# Designing an antibody Fv against a protein E-like domain

This site asks a binder to cover a largely hydrophobic patch of β-strands while satisfying a neighbouring polar loop, whose charges and backbone groups are costly to remove from water. The target was a surface-adhesin protein E-like domain-containing protein from unclassified Betaproteobacteria. All structures and outcomes here came from prediction, and none was measured.

Target: MKKNKLKNFLFIGTLIFSPPTYAEFVWVHFSHNKVATFFYDPSTLKENKHFKDILILANYTKPNRSGEHSVIVKQKFDCKRARYKIMRLESHALKNGKGPVITEYPGQKQWRPVVSSTPDSDLLKIICLK

Starting Fv: VH: QVQLKESGPGLVAPSQSLSITCTVSGFSLTSSNVSWIRQPPGKGLEWLGVIIASDYKYYNSAFLSRLSISKDNSKSQVFLKMNSLQTDDTAIYYCVRISGPLMDVWGAGTTVTVSS VL: DVLMTQTPLSLPVSLGDQASISCRSSQSFNDPYELPTLEWYLQKPGQSPQLLIYKISDRFSGVPDRFSGSGSGTDFTLKINRVEAEDLGLYYCFQTGIDTETFGGGTKLEIK

Co-folded model of the target and the binder:
Amino acid sequence: MKKNKLKNFLFIGTLIFSPPTYAEFVWVHFSHNKVATFFYDPSTLKENKHFKDILILANYTKPNRSGEHSVIVKQKFDCKRARYKIMRLESHALKNGKGPVITEYPGQKQWRPVVSSTPDSDLLKIICLK
Amino acid sequence: QVQLKESGPGLVAPSQSLSITCTVSGFSLTSSNVSWIRQPPGKGLEWLGVIIASDYKYYNSAFLSRLSISKDNSKSQVFLKMNSLQTDDTAIYYCVRISGPLMDVWGAGTTVTVSS
Amino acid sequence: DVLMTQTPLSLPVSLGDQASISCRSSQSFNDPYELPTLEWYLQKPGQSPQLLIYKISDRFSGVPDRFSGSGSGTDFTLKINRVEAEDLGLYYCFQTGIDTETFGGGTKLEIK
Repeated sequence: MKKNKLKNFLFIGTLIFSPPTYAEFVWVHFSHNKVATFFYDPSTLKENKHFKDILILANYTKPNRSGEHSVIVKQKFDCKRARYKIMRLESHALKNGKGPVITEYPGQKQWRPVVSSTPDSDLLKIICLK
Repeated sequence: QVQLKESGPGLVAPSQSLSITCTVSGFSLTSSNVSWIRQPPGKGLEWLGVIIASDYKYYNSAFLSRLSISKDNSKSQVFLKMNSLQTDDTAIYYCVRISGPLMDVWGAGTTVTVSS
Repeated sequence: DVLMTQTPLSLPVSLGDQASISCRSSQSFNDPYELPTLEWYLQKPGQSPQLLIYKISDRFSGVPDRFSGSGSGTDFTLKINRVEAEDLGLYYCFQTGIDTETFGGGTKLEIK
């Protein structure tokens, strides 16, 4: 794999060495709320018909009691039915997915509706246009 | 063995300041977090605040103006300071370890009585 | 701020009964990323509180399987399938997450 789009939560570094190389995430802002700013990496978009997989970064305004300051989320969207499912989540001690991993959360088993006026609805509109 | 032990003044006069020390053992304050919780006599639990491994801290909004939390990692101690005590600040004060997502180990608590 | 309302305030039971304690949040727990949201604690007479349930429904290590937690949105329930004498005491729900940390008012589980 070279300068590839395959990004794995197990590769937490941002260093790129030639060759082999690990791509840095390219975080593009798409939303915010009272507790976090939300980004996605367009290079991680995977499409299969009306399903879209994407990596999301949430930067919290402050760490919670467990010390979690950011999360990286692999999320699947169903563009036809406007619903989503979290496939994997990894929390980090610093913003931008930096610092030690605090917790790795298992994905959701069930689909959840995309609710209007939420960060999920903002991202749905962006990635489901194609 | 993981343990937290609160040490406070016992009796304090109104308008004075409270200082409580939580001494921890069996874990490191550089990798674990500590919350403070109190329980007035015959009443429910009240969350006061937290200090995390990076020294970031935040407080219950009702106490922001008079509460501070600090720590000394090398001494394995966490400190609670509360100014301008009133009689309704009488309570048992607990320090509690946060490990990952869990408030899993509680100290035995120290009773503070605010009375003339 | 999130307000947590527990009901009932007092729950008298006979040993062996099923007990159910309700906790209601003033706001929906919108946790799209499955961070910890709701916990249950038991405080036995003369003791510090102890963790029973975290993440709505997960039993803490050593907690008997007669305890179960459930709920979503604003409504959460702790259920005790067959109450034993060691289960008597004060129960608290606790909402935790990003920028929120709030106990419910408590429920006393006691013998009829």

Binder residues are marked heavy or light and numbered sequentially along each chain; unmarked residues are the target's. Each variant was compared with its parent, the best so far or working design, and its substitutions were kept only where stated.

## The Arg65 pocket and the strand face

The first variant, heavy I98V, shortened an isoleucine lying against Arg65. The modelled interface deteriorated. Valine still reached Arg65, but heavy Tyr56 left Lys62 and light Leu35 left Tyr60, suggesting that the lost methyl group had helped seat the loop.

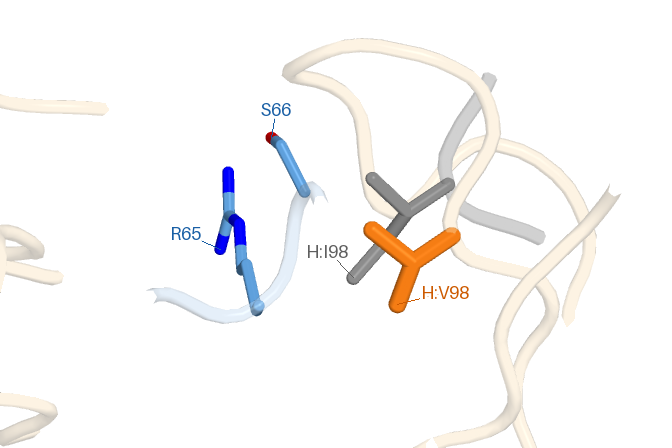
Heavy I98V beside Arg65 and Ser66, with the old side chain gray, the new one orange and target residues blue. Throughout, dashed lines are the polar contacts of just the one model drawn; the text counts only contacts that most of the models share.

Heavy V50L + light Y33F changed a valine touching Arg65 and a tyrosine covering Phe38, Ala58, Val71 and Val73. Together they made the modelled interface deteriorate. Both replacements kept those contacts, and phenylalanine added Ile56 and a backbone hydrogen bond to Tyr60, but light Glu39 lost its salt bridge to Arg65. Crowding by leucine or the missing hydroxyl could have been responsible.

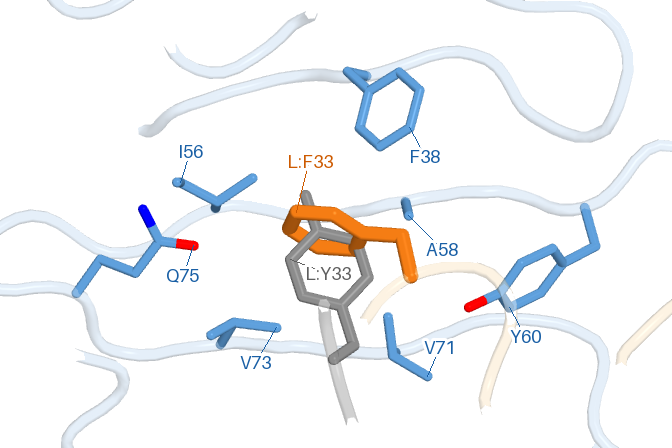
Light Y33F among Phe38, Ile56, Ala58, Val71 and Val73.

Heavy I52V trimmed a side chain resting on Pro63 and Arg65, and the modelled interface deteriorated sharply. Valine touched only Gly67, so isoleucine's extra reach probably braced the loop.

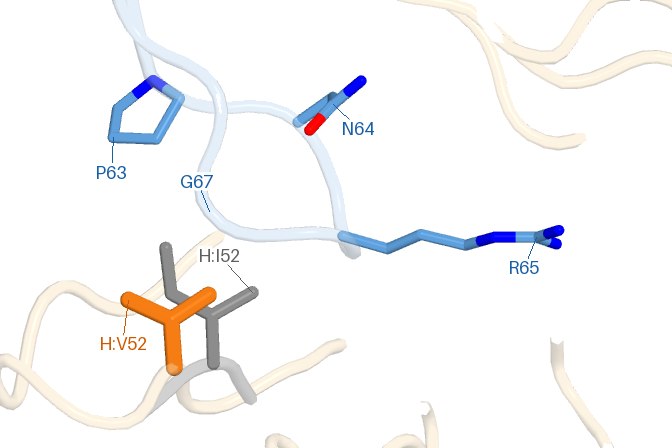
Heavy I52V with Pro63, Arg65 and Gly67.

Heavy N33A + light Y33H + light E39D replaced an asparagine hydrogen-bonded to the Arg65 backbone, the tyrosine on the strands and the glutamate paired with Arg65. The modelled interface deteriorated. Alanine and aspartate scarcely reached Arg65, while histidine bonded to Gln75 and Tyr60 but gave up Ala58 and Val71. The new bonds apparently could not repay these combined losses.

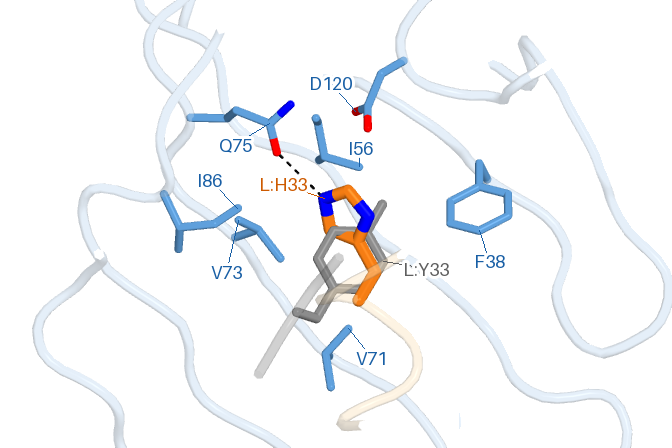
Light Y33H near Phe38, Val71, Val73 and Gln75.

## The rim of the interface

Light N30D altered a CDR-L1 asparagine with no persistent target contact. The modelled interface improved, and this variant became the working design. Aspartate made no lasting contact either, although light Tyr33 gained Ile86. Longer-range attraction to Arg112 was one possible explanation.

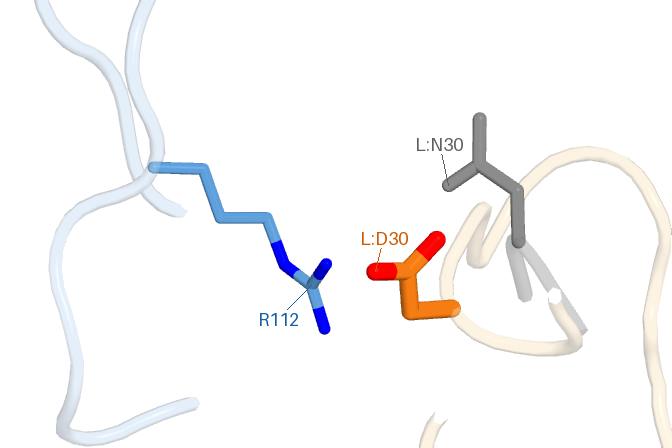
Light N30D and Arg112, with the old binder laid onto the new pose.

Heavy L102P replaced a CDR-H3 leucine that also lacked a regular partner. Here the modelled interface deteriorated. Proline found no partner, and the pose shifted: heavy Trp47 and light Asp99 met Arg65, but heavy Ile98 left it, and heavy Asn33 and heavy Tyr58 lost their bonds to its backbone. Proline's rigidity may have repositioned CDR-H3 unfavorably in this background.

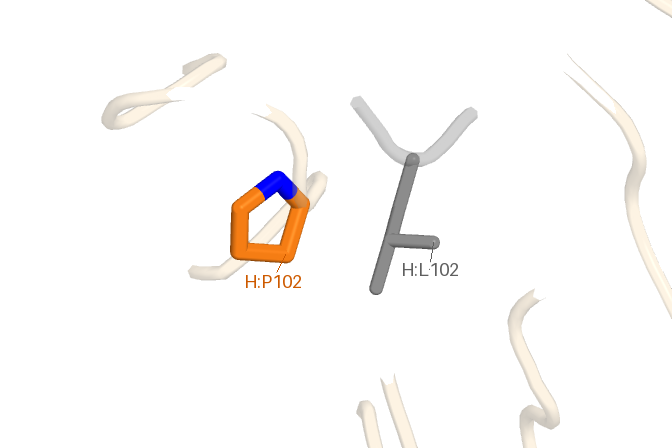
Heavy L102P, with no target residue near enough to draw.

Heavy A53S added a hydroxyl to a CDR-H2 alanine that made no consistent contact. The modelled interface was essentially unchanged, and serine was not kept. It too stayed off the target, which probably explained the result, although light Tyr33 lost Ile86.

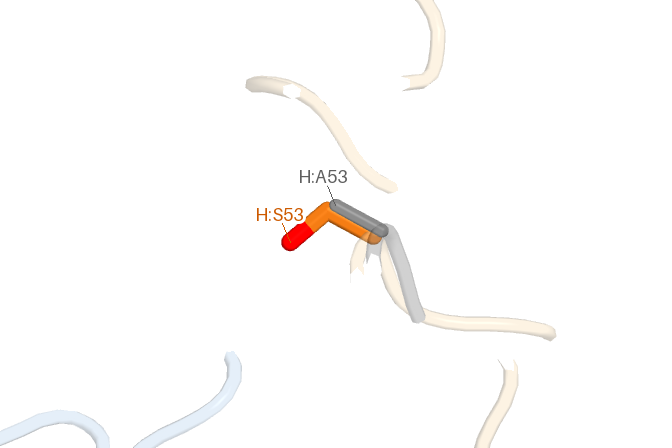
Heavy A53S, with no target residue in drawing range.

## The CDR3 loops and their neighbours

Heavy G100Q + light Y33V replaced a glycine whose backbone bonded to Ser66 and the ring covering Phe38, Val71, Val73 and Ile86. A large deterioration of the modelled interface followed. Glutamine lost the Ser66 bond and only grazed Ile102; valine's backbone bonded to Tyr60, but its side chain retained just Phe38. Both the uncovered strands and the loss of glycine's flexibility may have contributed.

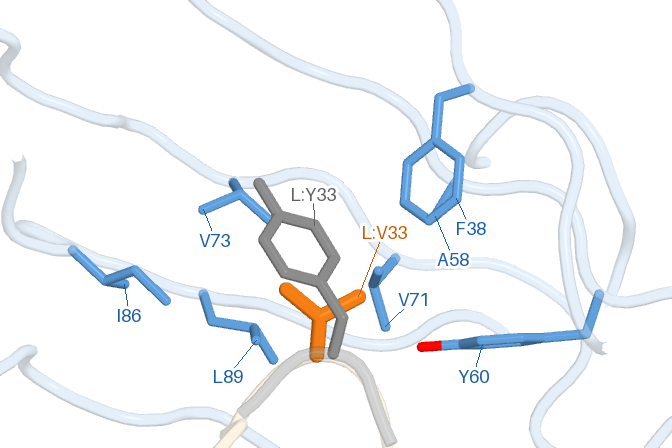
Light Y33V with Phe38, Tyr60, Val71, Val73 and Ile86.

Heavy N33K + light T96H + light G97N changed residues that respectively bonded to the Arg65 backbone, leaned on Arg65 and brushed Asn64. The modelled interface deteriorated severely. No reliable pose emerged, but larger side chains and a positive charge beside arginine were plausible causes.

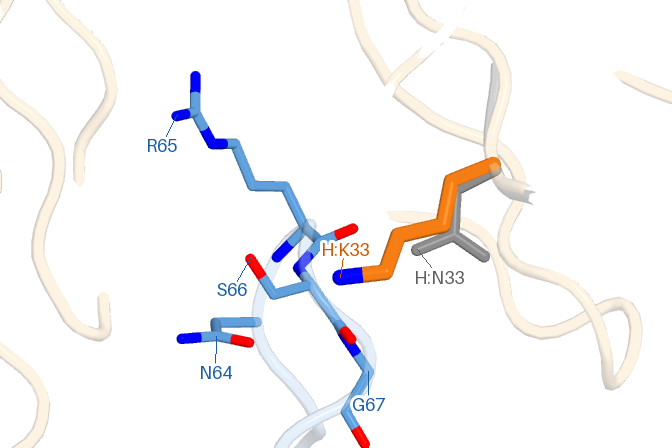
Heavy N33K laid onto the earlier design's pose, beside Asn64, Arg65 and Ser66.

In light L35Y + light I98W, aromatics replaced a leucine then touching Leu89 and Tyr105 and an isoleucine against Val35, Tyr60 and Asn64. The modelled interface deteriorated greatly. The binder could not be placed with confidence, perhaps because one or both rings lacked room.

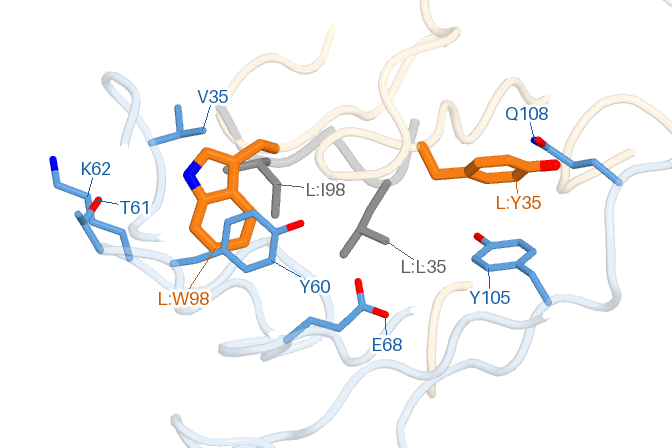
Light L35Y + light I98W with Val35, Tyr60, Glu68 and Tyr105.

Heavy L102P + light T96S + light D99Y changed the non-contacting leucine, the threonine against Arg65 and an aspartate by then only skimming Val35 and Lys62. This combination improved the modelled interface, and all three substitutions were kept. Serine hydrogen-bonded to Arg65, which proline just grazed, while tyrosine lay against Val35, Lys62 and Asn64 and bonded to the Lys62 backbone. Since proline alone had been unfavorable, the light substitutions probably supplied the gain or helped accommodate it.

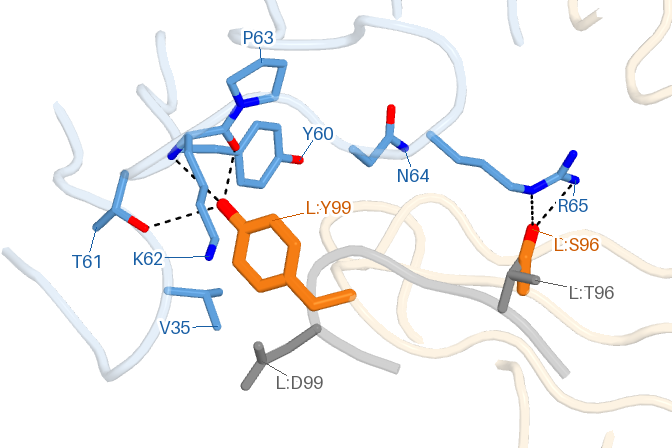
Light T96S + light D99Y with Val35, Lys62, Asn64 and Arg65.

## CDR-H2 and the light loops

Heavy Y58F + light L35F replaced a tyrosine that touched Asn64 and Arg65 and bonded to the latter's backbone, and a leucine against Tyr60, Glu68, Val71 and Leu89. The modelled interface deteriorated steeply, leaving no dependable pose. The missing hydroxyl, the added bulk or both could have been the cause.

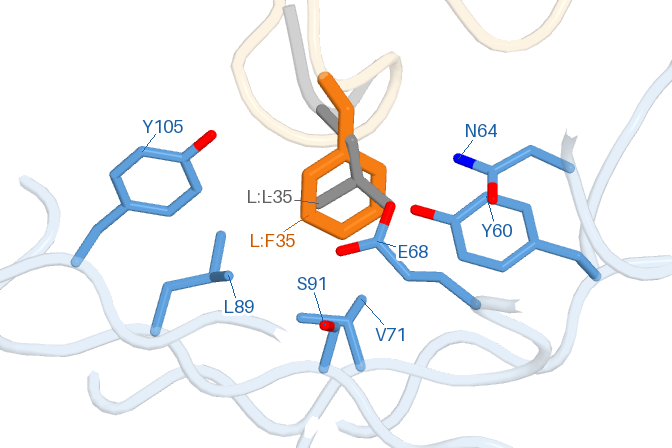
Light L35F among Tyr60, Glu68, Val71 and Leu89.

Heavy A53S + light F29L involved two residues without sustained target contacts. The modelled interface improved, and both substitutions entered the working design. Neither new residue engaged the target; light Tyr99 gained a bond to the Thr61 backbone, while some light-chain packing was lost. These contacts did not clearly explain the gain, but serine's earlier neutrality suggested a role for light Leu29, perhaps in shaping CDR-L1.

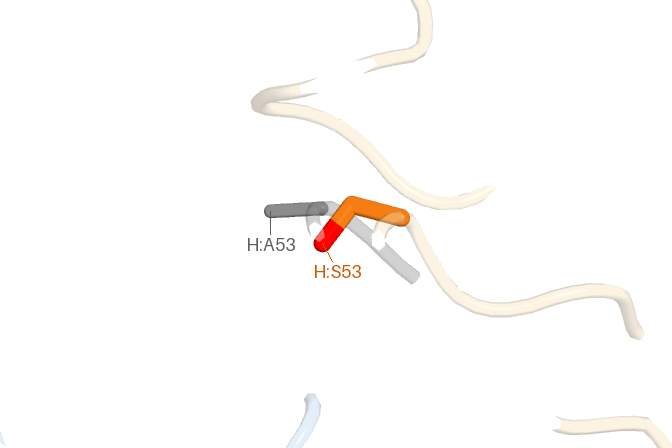
Heavy A53S, with no target residue close enough to show.

Light T37Q + light I98Y enlarged a threonine at the fringe of Arg65 and the isoleucine on Val35 and Tyr60. The modelled interface deteriorated markedly, and the pose became uncertain. As with tryptophan earlier, a ring at light position 98 may have been too large, though neither was tested alone.

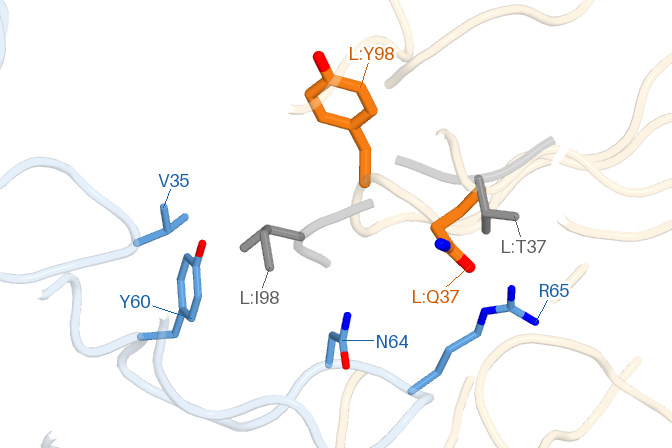
Light T37Q + light I98Y laid onto the earlier design's pose, near Val35, Tyr60 and Arg65.

Light Y33V, now alone, removed a tyrosine that spanned Phe38, Ala58, Val71, Val73 and Ile86 and bonded to Gln75 and, through its backbone, Tyr60. The modelled interface deteriorated sharply. No trustworthy pose remained, presumably because valine was too small to cover the patch.

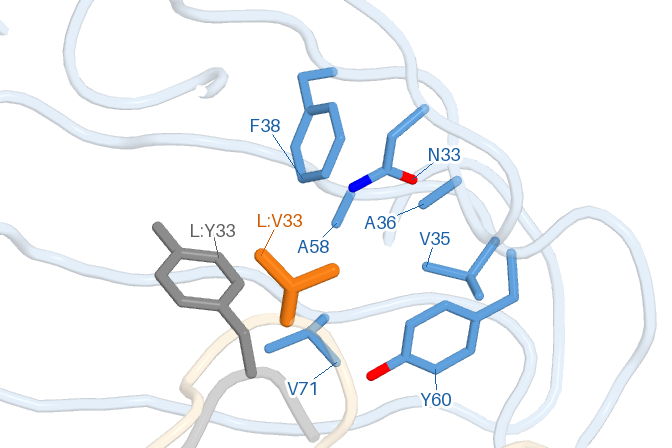
Light Y33V with Phe38, Ala58, Tyr60 and Val71.

Light P32E + light Y99I replaced a proline against Ile86, Tyr105 and Gln108 and the tyrosine that touched Val35 and bonded to Thr61 and Lys62. The deterioration of the modelled interface was large. Glutamate bonded to Tyr84 and paired with Arg112, but isoleucine made only a backbone bond to Arg65, and heavy Tyr58 lost its own. The contacts surrendered apparently outweighed the new salt bridge.

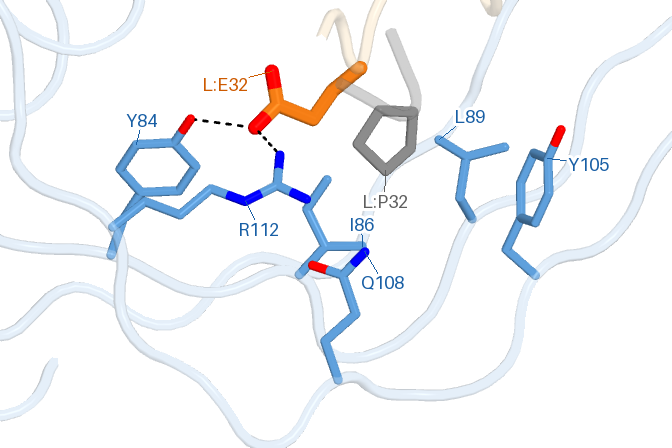
Light P32E among Tyr84, Ile86, Tyr105 and Arg112.

## CDR-H3 beside Arg65

Heavy M103Y replaced a methionine in marginal contact with Arg65. The modelled interface held about level, so methionine stayed. Tyrosine did settle against Arg65, but seemingly added little around an already enclosed residue.

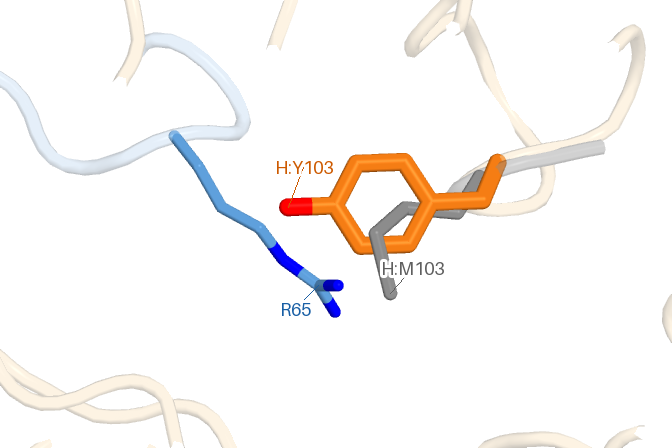
Heavy M103Y beside Arg65.

## The whole interface

The best design carried heavy A53S + L102P and light F29L + N30D + T96S + D99Y. Its modelled interface was confidently predicted and had improved greatly over the start.

Final Fv: VH: QVQLKESGPGLVAPSQSLSITCTVSGFSLTSSNVSWIRQPPGKGLEWLGVIISSDYKYYNSAFLSRLSISKDNSKSQVFLKMNSLQTDDTAIYYCVRISGPPMDVWGAGTTVTVSS VL: DVLMTQTPLSLPVSLGDQASISCRSSQSLDDPYELPTLEWYLQKPGQSPQLLIYKISDRFSGVPDRFSGSGSGTDFTLKINRVEAEDLGLYYCFQSGIYTETFGGGTKLEIK

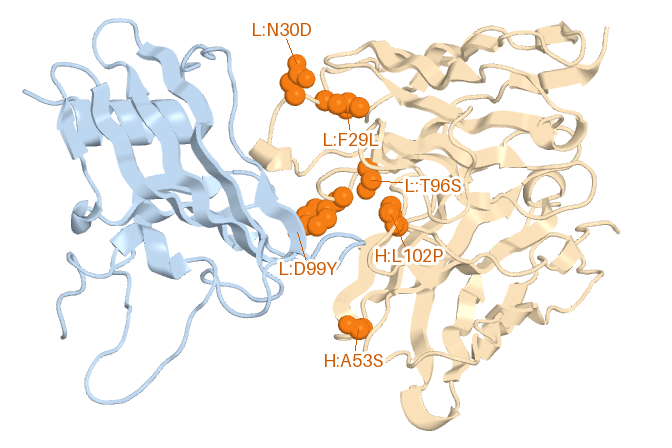
The final complex, with the target pale blue, the binder pale orange and side chains that differ from the start as orange spheres.

The predictions favored a close-fitting pocket for Arg65. Heavy Val50, heavy Ile52 and heavy Ile98 supplied aliphatic walls, light Glu39 an acid long enough to reach the charge, and light Ser96 a small hydrogen-bonding partner. The polar side chains of heavy Asn33 and heavy Tyr58 held the arginine's backbone.

Elsewhere they favored tyrosines that both packed and hydrogen-bonded: light Tyr33 on the strands, and light Tyr99 along Val35, Thr61 and Lys62. Compact nonpolar residues suited light positions 32, 35 and 98, while light Asp30 and probably light Leu29 helped without direct contact.

The predictions argued against shortening heavy Ile52, heavy Ile98 or light Tyr33. On the less certain evidence of combined substitutions, they also disfavored aromatics at light positions 35 and 98, replacing heavy Gly100, stripping Arg65 of its polar partners, and putting bulk or positive charge at heavy position 33 and light position 96.